Scientist: The target is Si:dkey-33c12.4 from Percomorphaceae, possibly just one domain of it, and the binder is an antibody Fv.

Target sequence: VIQLDEAFVNMGNRLAASGQYEKAVKCFTEAIKFNPKEFKLFGNRSLCFERLQQYESALTDADVALSMEPNWIKGLFRKGKALCGLKRYYEASLIYKEVLRLESTKKTKV

Starting antibody: VH: QVKLVESGGGVVQPGRSLRLSCEASGFTFLLYQMHWVRQAPGKGLEWVAVIILSGHSKYYADSVKGRFTISRDNSKNTVFMQMDSLRAEDTAVYYCHRPVGIGSSSSDYWGQGTLVTVSS VL: DIQMTQSPSTLSASVGDRVTITCRASQSISSDLAWYQQKAGKAPKLLIYKASQLASGVPSRFSGSGSETDFTLTISSLQPDDVATYYCQQYSFFSVTFGQGTKVEIK

The predicted pose of the binder on its target:
Amino acid sequence: VIQLDEAFVNMGNRLAASGQYEKAVKCFTEAIKFNPKEFKLFGNRSLCFERLQQYESALTDADVALSMEPNWIKGLFRKGKALCGLKRYYEASLIYKEVLRLESTKKTKV
Amino acid sequence: QVKLVESGGGVVQPGRSLRLSCEASGFTFLLYQMHWVRQAPGKGLEWVAVIILSGHSKYYADSVKGRFTISRDNSKNTVFMQMDSLRAEDTAVYYCHRPVGIGSSSSDYWGQGTLVTVSS
Amino acid sequence: DIQMTQSPSTLSASVGDRVTITCRASQSISSDLAWYQQKAGKAPKLLIYKASQLASGVPSRFSGSGSETDFTLTISSLQPDDVATYYCQQYSFFSVTFGQGTKVEIK
């Protein structure tokens, strides 16, 4: 028996891969109802909103994801892209500076 | 050395407005939700409002909804609260607060508080 | 919003007594619960986070337990310095709501 949240995540991923971003948003929205603390779902929905050029919604979801995991590199890119779409370039520059800081830390872990 | 500094408190008459500010330093401000928490004299802590990272999402306690507006300027590391239609029951010390538990954070932060007194 | 219900509202105990304060959430908050101590005229001080983790510099006589909806703060041997009001706070949701507080006194 497939868990409902897994089914919605799987369907959302397939729809996003085929470019059906509005339908993917609906699937990720349902998945979030079952697992509202899974920050990656907000990242997935943010990507879809960004592709739909709905940058306010993309930013909102990136913010939720980063409120749970502020060091999540993909989430930071989601936020940066949304900010650029909104022409909020100074804030985007602060986000990309944070990415560079975290990438530098990652290099020194070896 | 995370630091939160509130300002803008004072004595005002009922029905008037006041604007609080909180300046933050020591952390990457735009990556953190910020809160206002108040405490009326001799009373408990009451959560008032939160503003999410980029300022787009905001939530309010029912007791202030429609009268208070939280906002932030991420280029100046500052959170604001515009308080309109003030009532005597809004009299409190107002704290700027960054809660514990974001990511794996084990630290919370409070400002020193700013007193708002609403009386005729 | 999540309602946090603390019990008792006030508590009087003798030095050396074991003191227990409870906090119940109106819905599951996993372990996203903090306990604060507040003395008169001061900002709250964090004692416990993640339901059971002792904050830096807090005496070991303080401990926390519980998960989901039911949480407990314990002071194993009450000291005069522990006279204060104690609050629980949930931070599982954006509205980080507080319990109404428990005033602890020495008798």

Where does it sit?

Colleague: Mostly on helices, around target Asp63, Lys79 and Ile95, with Lys37, Pro70 and Arg88 in loops. Every structure and effect here is computed, and none is measured. Numbering is sequential along each chain, and residues without a chain label are the target's. Each design is compared with the parent, the best so far.

Scientist: What comes of heavy-chain leucine 31 to proline, with light-chain serine 92 to alanine and phenylalanine 93 to leucine?

Colleague: That is predicted to weaken binding sharply, leaving no reliable pose. In the parent, heavy-chain Leu31 in CDR-H1 rests against Leu76, Ile95 and Glu98, while both light-chain residues lie by Lys37. Proline may distort the loop, but the three swaps can't be separated.

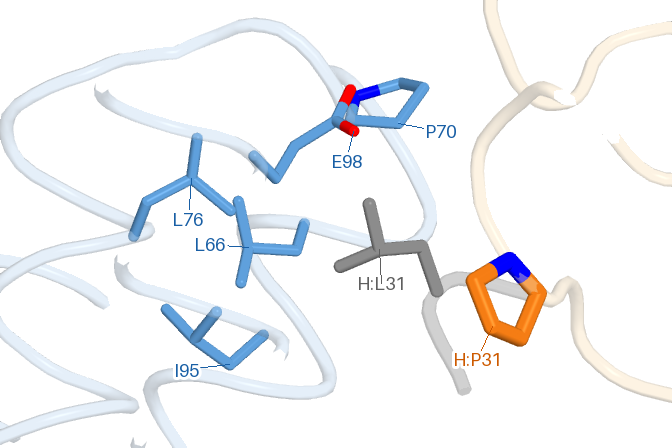
Heavy-chain leucine 31 to proline, overlaid on the parent's pose near Leu76, Ile95 and Glu98, with the old side chain gray, the new orange and target residues blue. These views use one predicted model apiece and draw its polar contacts as dashes; a bond that most other predictions lack is treated as absent in the text.

Scientist: And heavy-chain leucine 53 to valine with serine 54 to glycine?

Colleague: The modelled interaction gets much weaker, with no dependable placement. In the parent's CDR-H2, heavy-chain Leu53 covers Asp63, Leu66 and Ser67, and heavy-chain Ser54 hydrogen-bonds to Asp63, Lys79 and Arg88. Glycine removes a hydroxyl that suits this charged cluster, and valine has less reach.

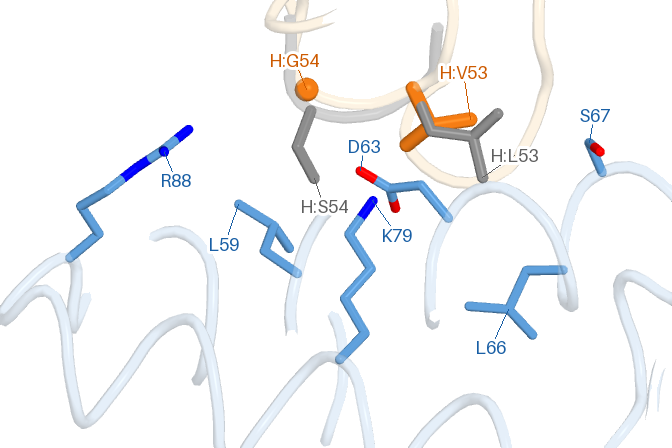
Heavy-chain leucine 53 to valine and serine 54 to glycine, near Asp63, Lys79 and Arg88.

Scientist: How about heavy-chain isoleucine 52 to phenylalanine and leucine 53 to glutamine, plus light-chain phenylalanine 94 to tyrosine?

Colleague: Together they are computed to be unfavorable. Heavy-chain Phe52 adds Val64 to its contact with Asp63. Heavy-chain Gln53 leaves Leu66 but hydrogen-bonds to Ser67 and the Asp63 backbone, and light-chain Tyr94 loses a faint touch on Ser67. Light-chain Asp32 even gains a salt bridge to Lys37, so the contacts don't readily explain the setback.

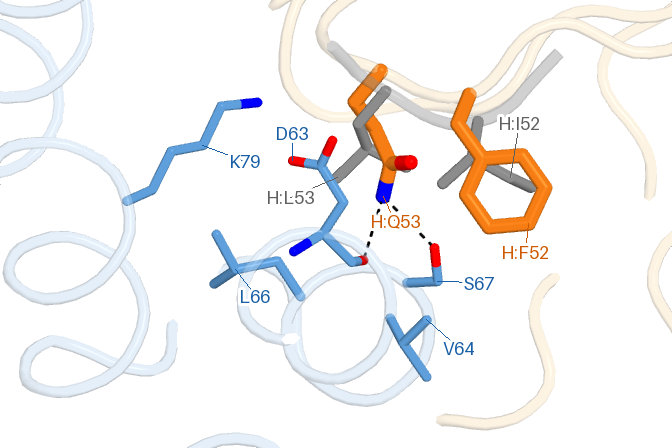
Heavy-chain isoleucine 52 to phenylalanine and leucine 53 to glutamine, near Asp63, Val64 and Ser67.

Scientist: What if heavy-chain leucine 53 to glutamine comes with light-chain phenylalanine 93 to leucine?

Colleague: The pair is predicted to impair binding severely. No trustworthy pose emerges to show what replaces the packing on Asp63, Leu66 and Ser67. Light-chain Phe93 only grazes Lys37 in the parent, though it might support its own loop.

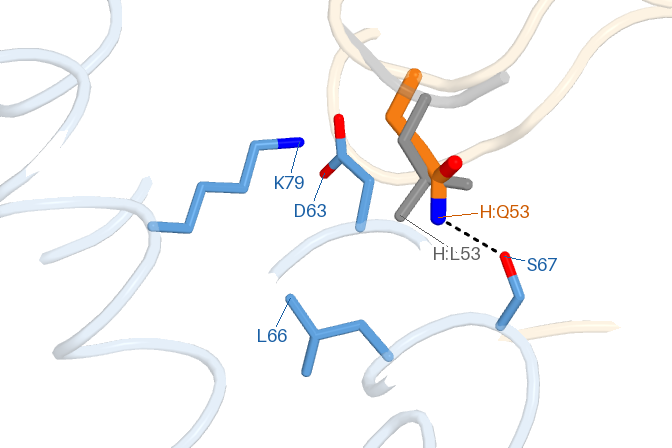
Heavy-chain leucine 53 to glutamine, near Asp63, Leu66 and Ser67.

Scientist: What about heavy-chain tyrosine 32 to alanine and isoleucine 52 to arginine?

Colleague: The modelled interaction gets weaker. Heavy-chain Arg52 trades Asp63 for Val64, forming no salt bridge. The alanine gives up a slight contact with Pro70, and heavy-chain Leu30 comes off Glu91. The light-chain Asp32 bridge to Lys37 appears again, apparently without compensating.

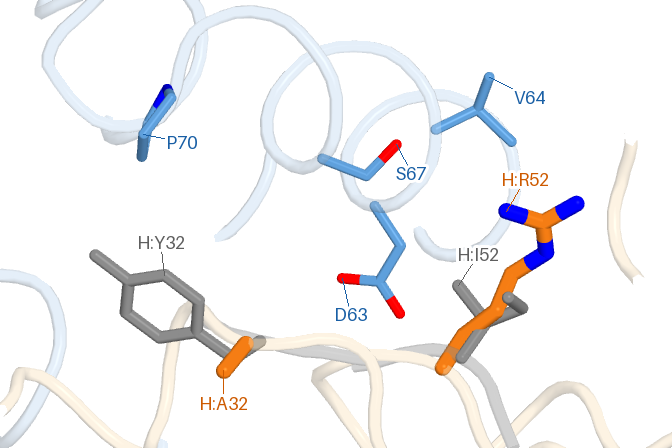
Heavy-chain tyrosine 32 to alanine and isoleucine 52 to arginine, near Asp63, Val64 and Pro70.

Scientist: Suppose heavy-chain isoleucine 52 goes to valine, leucine 53 to proline and serine 54 to asparagine?

Colleague: That is computed to be highly unfavorable, and the complex has no convincing arrangement. All three original residues contact Asp63. Proline may bend the loop, and asparagine may not fit the serine's hydrogen-bond network.

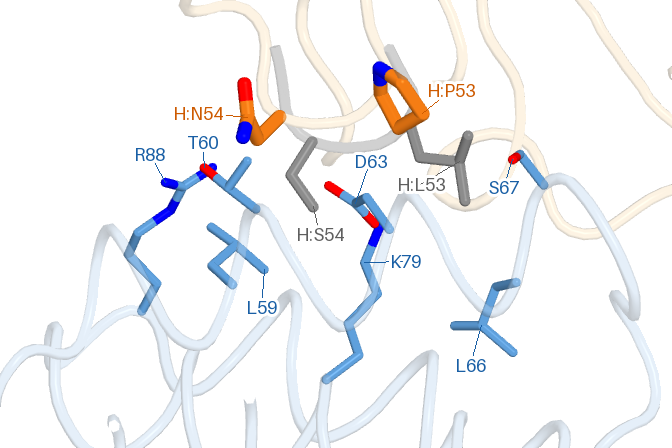
Heavy-chain leucine 53 to proline and serine 54 to asparagine, near Asp63, Ser67 and Lys79.

Scientist: And heavy-chain glutamine 33 to methionine with isoleucine 52 to tryptophan?

Colleague: This is predicted to strengthen binding, and it becomes the parent. Heavy-chain Trp52 lies on Val64 instead of Asp63, while the methionine, like the glutamine, just brushes Ser67. Heavy-chain Leu30 gains packing on Lys79, heavy-chain Leu53 leaves Ser67, and light-chain Asp32 pairs with Lys37. A broad ring plausibly suits Val64, but phenylalanine and arginine reach it too in poorer designs, so that contact alone is no explanation.

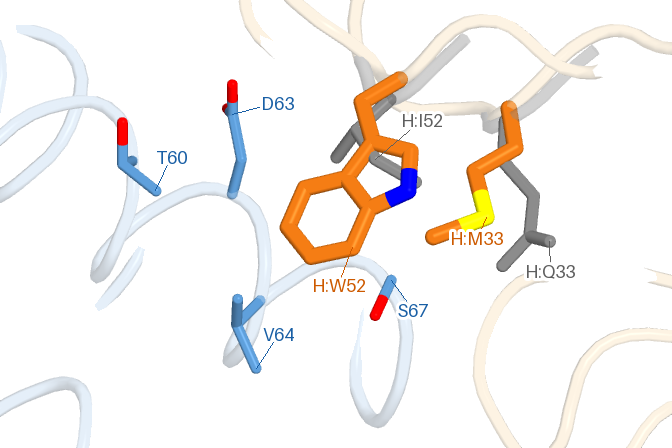
Heavy-chain glutamine 33 to methionine and isoleucine 52 to tryptophan, near Asp63, Val64 and Ser67.

Scientist: From there, what about heavy-chain threonine 28 to arginine and leucine 53 to methionine, with light-chain phenylalanine 93 to leucine?

Colleague: The modelled interaction gets far weaker. Heavy-chain Arg28 replaces a hydrogen bond to Glu98 with a salt bridge and bonds to Asn71, but nears the like-charged Arg101. The methionine exchanges Leu66 for Ser67, and the new leucine skims Pro36 and Met68. The heavy chain also loses packing on Leu76 and Pro70 and a backbone bond to Met68. Every design with that light-chain swap fares badly, though it never appears alone.

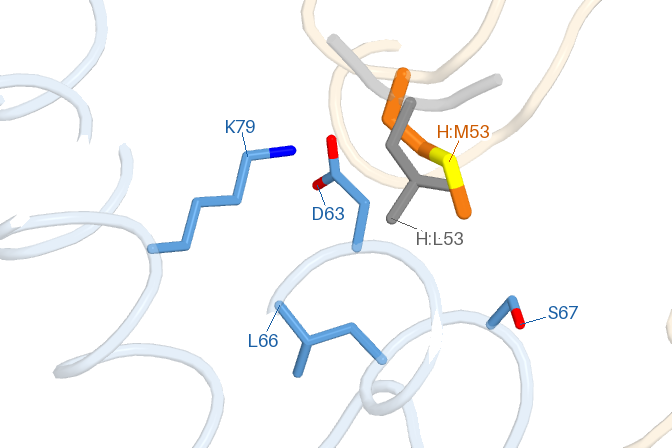
Heavy-chain leucine 53 to methionine, near Asp63, Leu66 and Ser67.

Scientist: How do heavy-chain leucine 53 to glutamine and histidine 56 to threonine fare with light-chain serine 31 to aspartate?

Colleague: They are predicted to improve binding, and all carry forward. Heavy-chain Gln53 gives up Leu66 but hydrogen-bonds to the Asp63 backbone. Heavy-chain Thr56 keeps Leu59 and adds a hydrogen bond to Thr60, and light-chain Asp31 grazes Lys37. These polar gains may outweigh lost contacts with Pro70, Met68 and Lys37, and light-chain Lys50 nearing Lys37. The same glutamine features in two poorer designs, so its company seems to matter.

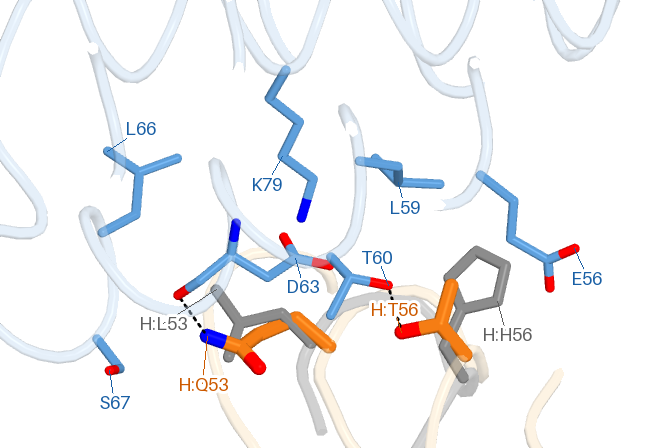
Heavy-chain leucine 53 to glutamine and histidine 56 to threonine, near Leu59, Thr60 and Asp63.

Scientist: What happens with heavy-chain leucine 30 to phenylalanine and light-chain phenylalanine 94 to aspartate?

Colleague: They are predicted to weaken binding. Heavy-chain Phe30 keeps the backbone bond to Lys79 and packing on Lys79, Leu94 and Ile95, but loses Glu91, perhaps because a flat ring fits less well. Light-chain position 94 has no consistent contact before or after, although light-chain Phe93 gains Met68.

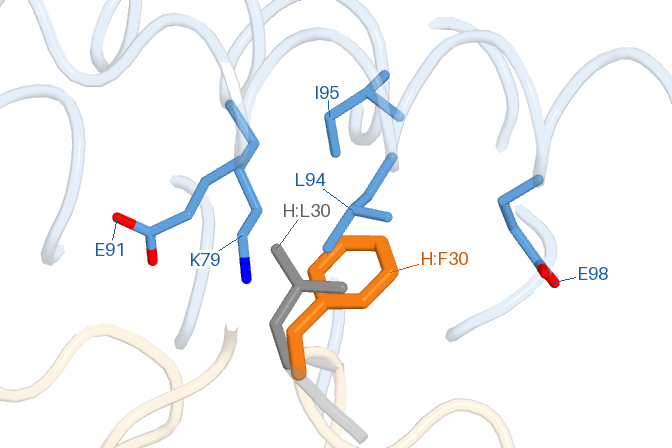
Heavy-chain leucine 30 to phenylalanine, near Lys79, Glu91, Leu94 and Ile95.

Scientist: And heavy-chain leucine 30 to tyrosine with glutamine 53 to tyrosine?

Colleague: The computed effect is strongly unfavorable, with the pose left uncertain. Two bulky rings may crowd the places where leucine nestles by Lys79 and Ile95 and glutamine bonds to Asp63.

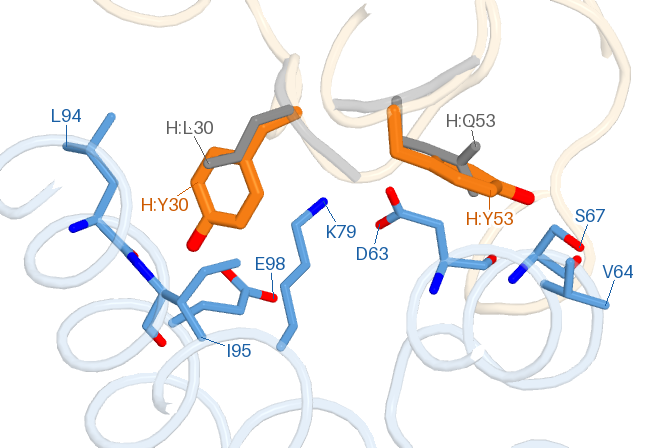
Heavy-chain leucine 30 to tyrosine and glutamine 53 to tyrosine, overlaid on the parent's pose near Asp63, Lys79 and Ile95.

Scientist: What of heavy-chain glutamine 53 to threonine and threonine 56 to tyrosine, plus light-chain aspartate 32 to phenylalanine?

Colleague: Binding is predicted to weaken greatly, and no credible pose remains. The original residues make hydrogen bonds to Asp63 and Thr60 and the salt bridge to Lys37. Phenylalanine cannot form that bridge, and the other swaps may misplace their polar groups.

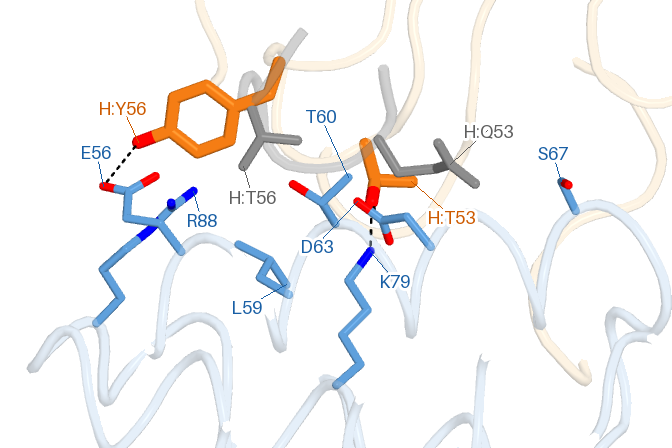
Heavy-chain glutamine 53 to threonine and threonine 56 to tyrosine, near Leu59, Thr60 and Asp63.

Scientist: How about heavy-chain leucine 30 to isoleucine and serine 57 to histidine?

Colleague: The modelled interaction gets stronger, making this the parent. Heavy-chain Ile30 retains Lys79, Glu91 and Ile95 but releases Leu94. Heavy-chain His57 lies against Thr60, where serine makes no lasting contact. That added surface may help, although heavy-chain Ser54 loses its backbone bond to Asp63 and heavy-chain Thr56 its bond to Thr60. Neither swap can take sole credit.

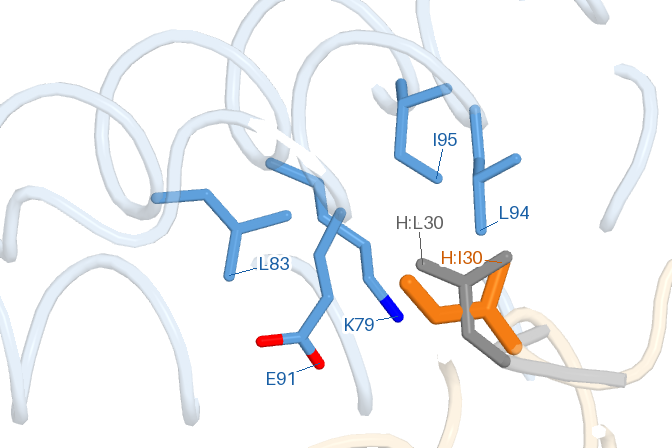
Heavy-chain leucine 30 to isoleucine, near Lys79, Glu91, Leu94 and Ile95.

Scientist: And heavy-chain leucine 31 to glutamine with light-chain phenylalanine 94 to glycine?

Colleague: That is predicted to impair binding badly, with no settled pose. In this parent, heavy-chain Leu31 meets Leu76 and Glu98, and light-chain Phe94 rests on Val64 and Ser67. The swaps probably strip hydrophobic cover from both patches.

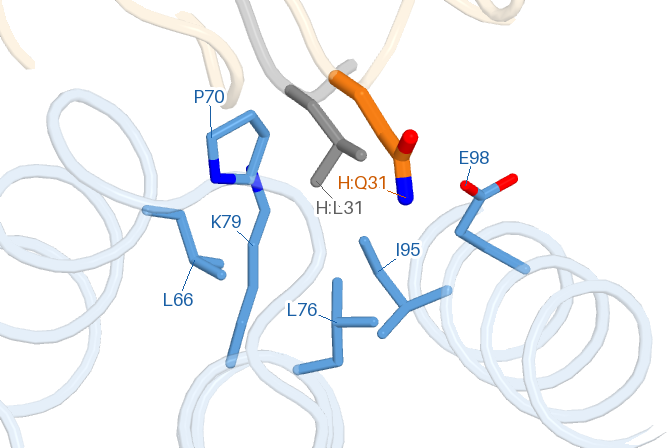
Heavy-chain leucine 31 to glutamine, overlaid on the parent's pose near Leu76, Ile95 and Glu98.

Scientist: What about heavy-chain isoleucine 30 to arginine and leucine 31 to phenylalanine, with light-chain serine 92 to phenylalanine?

Colleague: They are computed to be very unfavorable, again without a reliable placement. Arginine would put positive charge beside Lys79, and the rings may be too bulky where leucine meets Leu76 and serine skims Lys37.

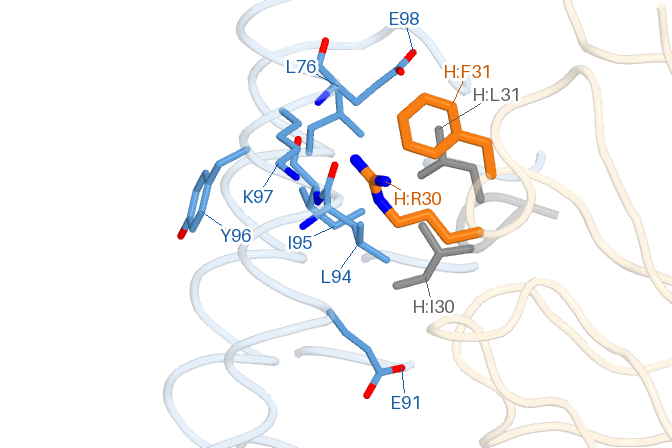
Heavy-chain isoleucine 30 to arginine and leucine 31 to phenylalanine, overlaid on the parent's pose near Leu76, Glu91 and Ile95.

Scientist: Which design comes out best overall?

Colleague: The one carrying heavy-chain Ile30, Met33, Trp52, Gln53, Thr56 and His57 with light-chain Asp31. Its interface is confidently modelled, and it is predicted to bind far better than the starting antibody.

Its sequence: VH: QVKLVESGGGVVQPGRSLRLSCEASGFTFILYMMHWVRQAPGKGLEWVAVIWQSGTHKYYADSVKGRFTISRDNSKNTVFMQMDSLRAEDTAVYYCHRPVGIGSSSSDYWGQGTLVTVSS VL: DIQMTQSPSTLSASVGDRVTITCRASQSISDDLAWYQQKAGKAPKLLIYKASQLASGVPSRFSGSGSETDFTLTISSLQPDDVATYYCQQYSFFSVTFGQGTKVEIK

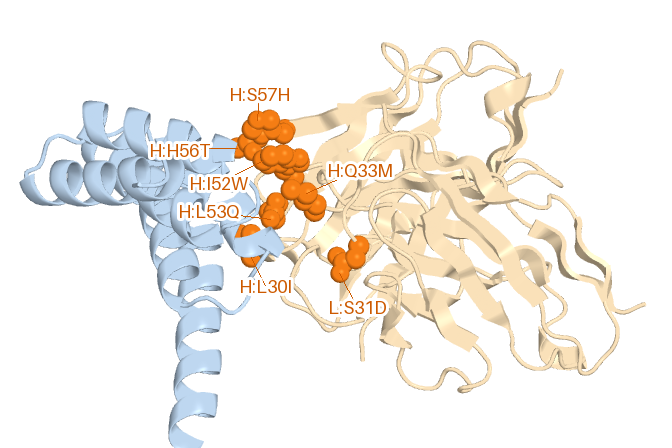
The whole final complex, target pale blue and antibody pale orange, with side chains that differ from the start as orange spheres.

Scientist: So what does this target want?

Colleague: The predictions favor branched aliphatic side chains at heavy-chain 30 and 31, against Lys79, Ile95 and Leu76, with heavy-chain Thr28 bonding to Glu98. In CDR-H2 they favor tryptophan at 52 over Thr60 and Val64, glutamine at 53 bonding to Asp63 and Ser67, serine at 54 among Asp63, Lys79 and Arg88, and threonine at 56 and histidine at 57 on Leu59 and Thr60. Heavy-chain framework Asn74 and Ser75 hold Glu91 and Tyr90, while light-chain Asp32 pairs with Lys37 and light-chain Phe94 covers Val64.

They disfavor designs with rings at heavy-chain 30 or 31, proline at heavy-chain 31 or 53, replacements for heavy-chain Ser54, or leucine at light-chain 93. Since the swaps always come in groups, these preferences are inferences from combinations.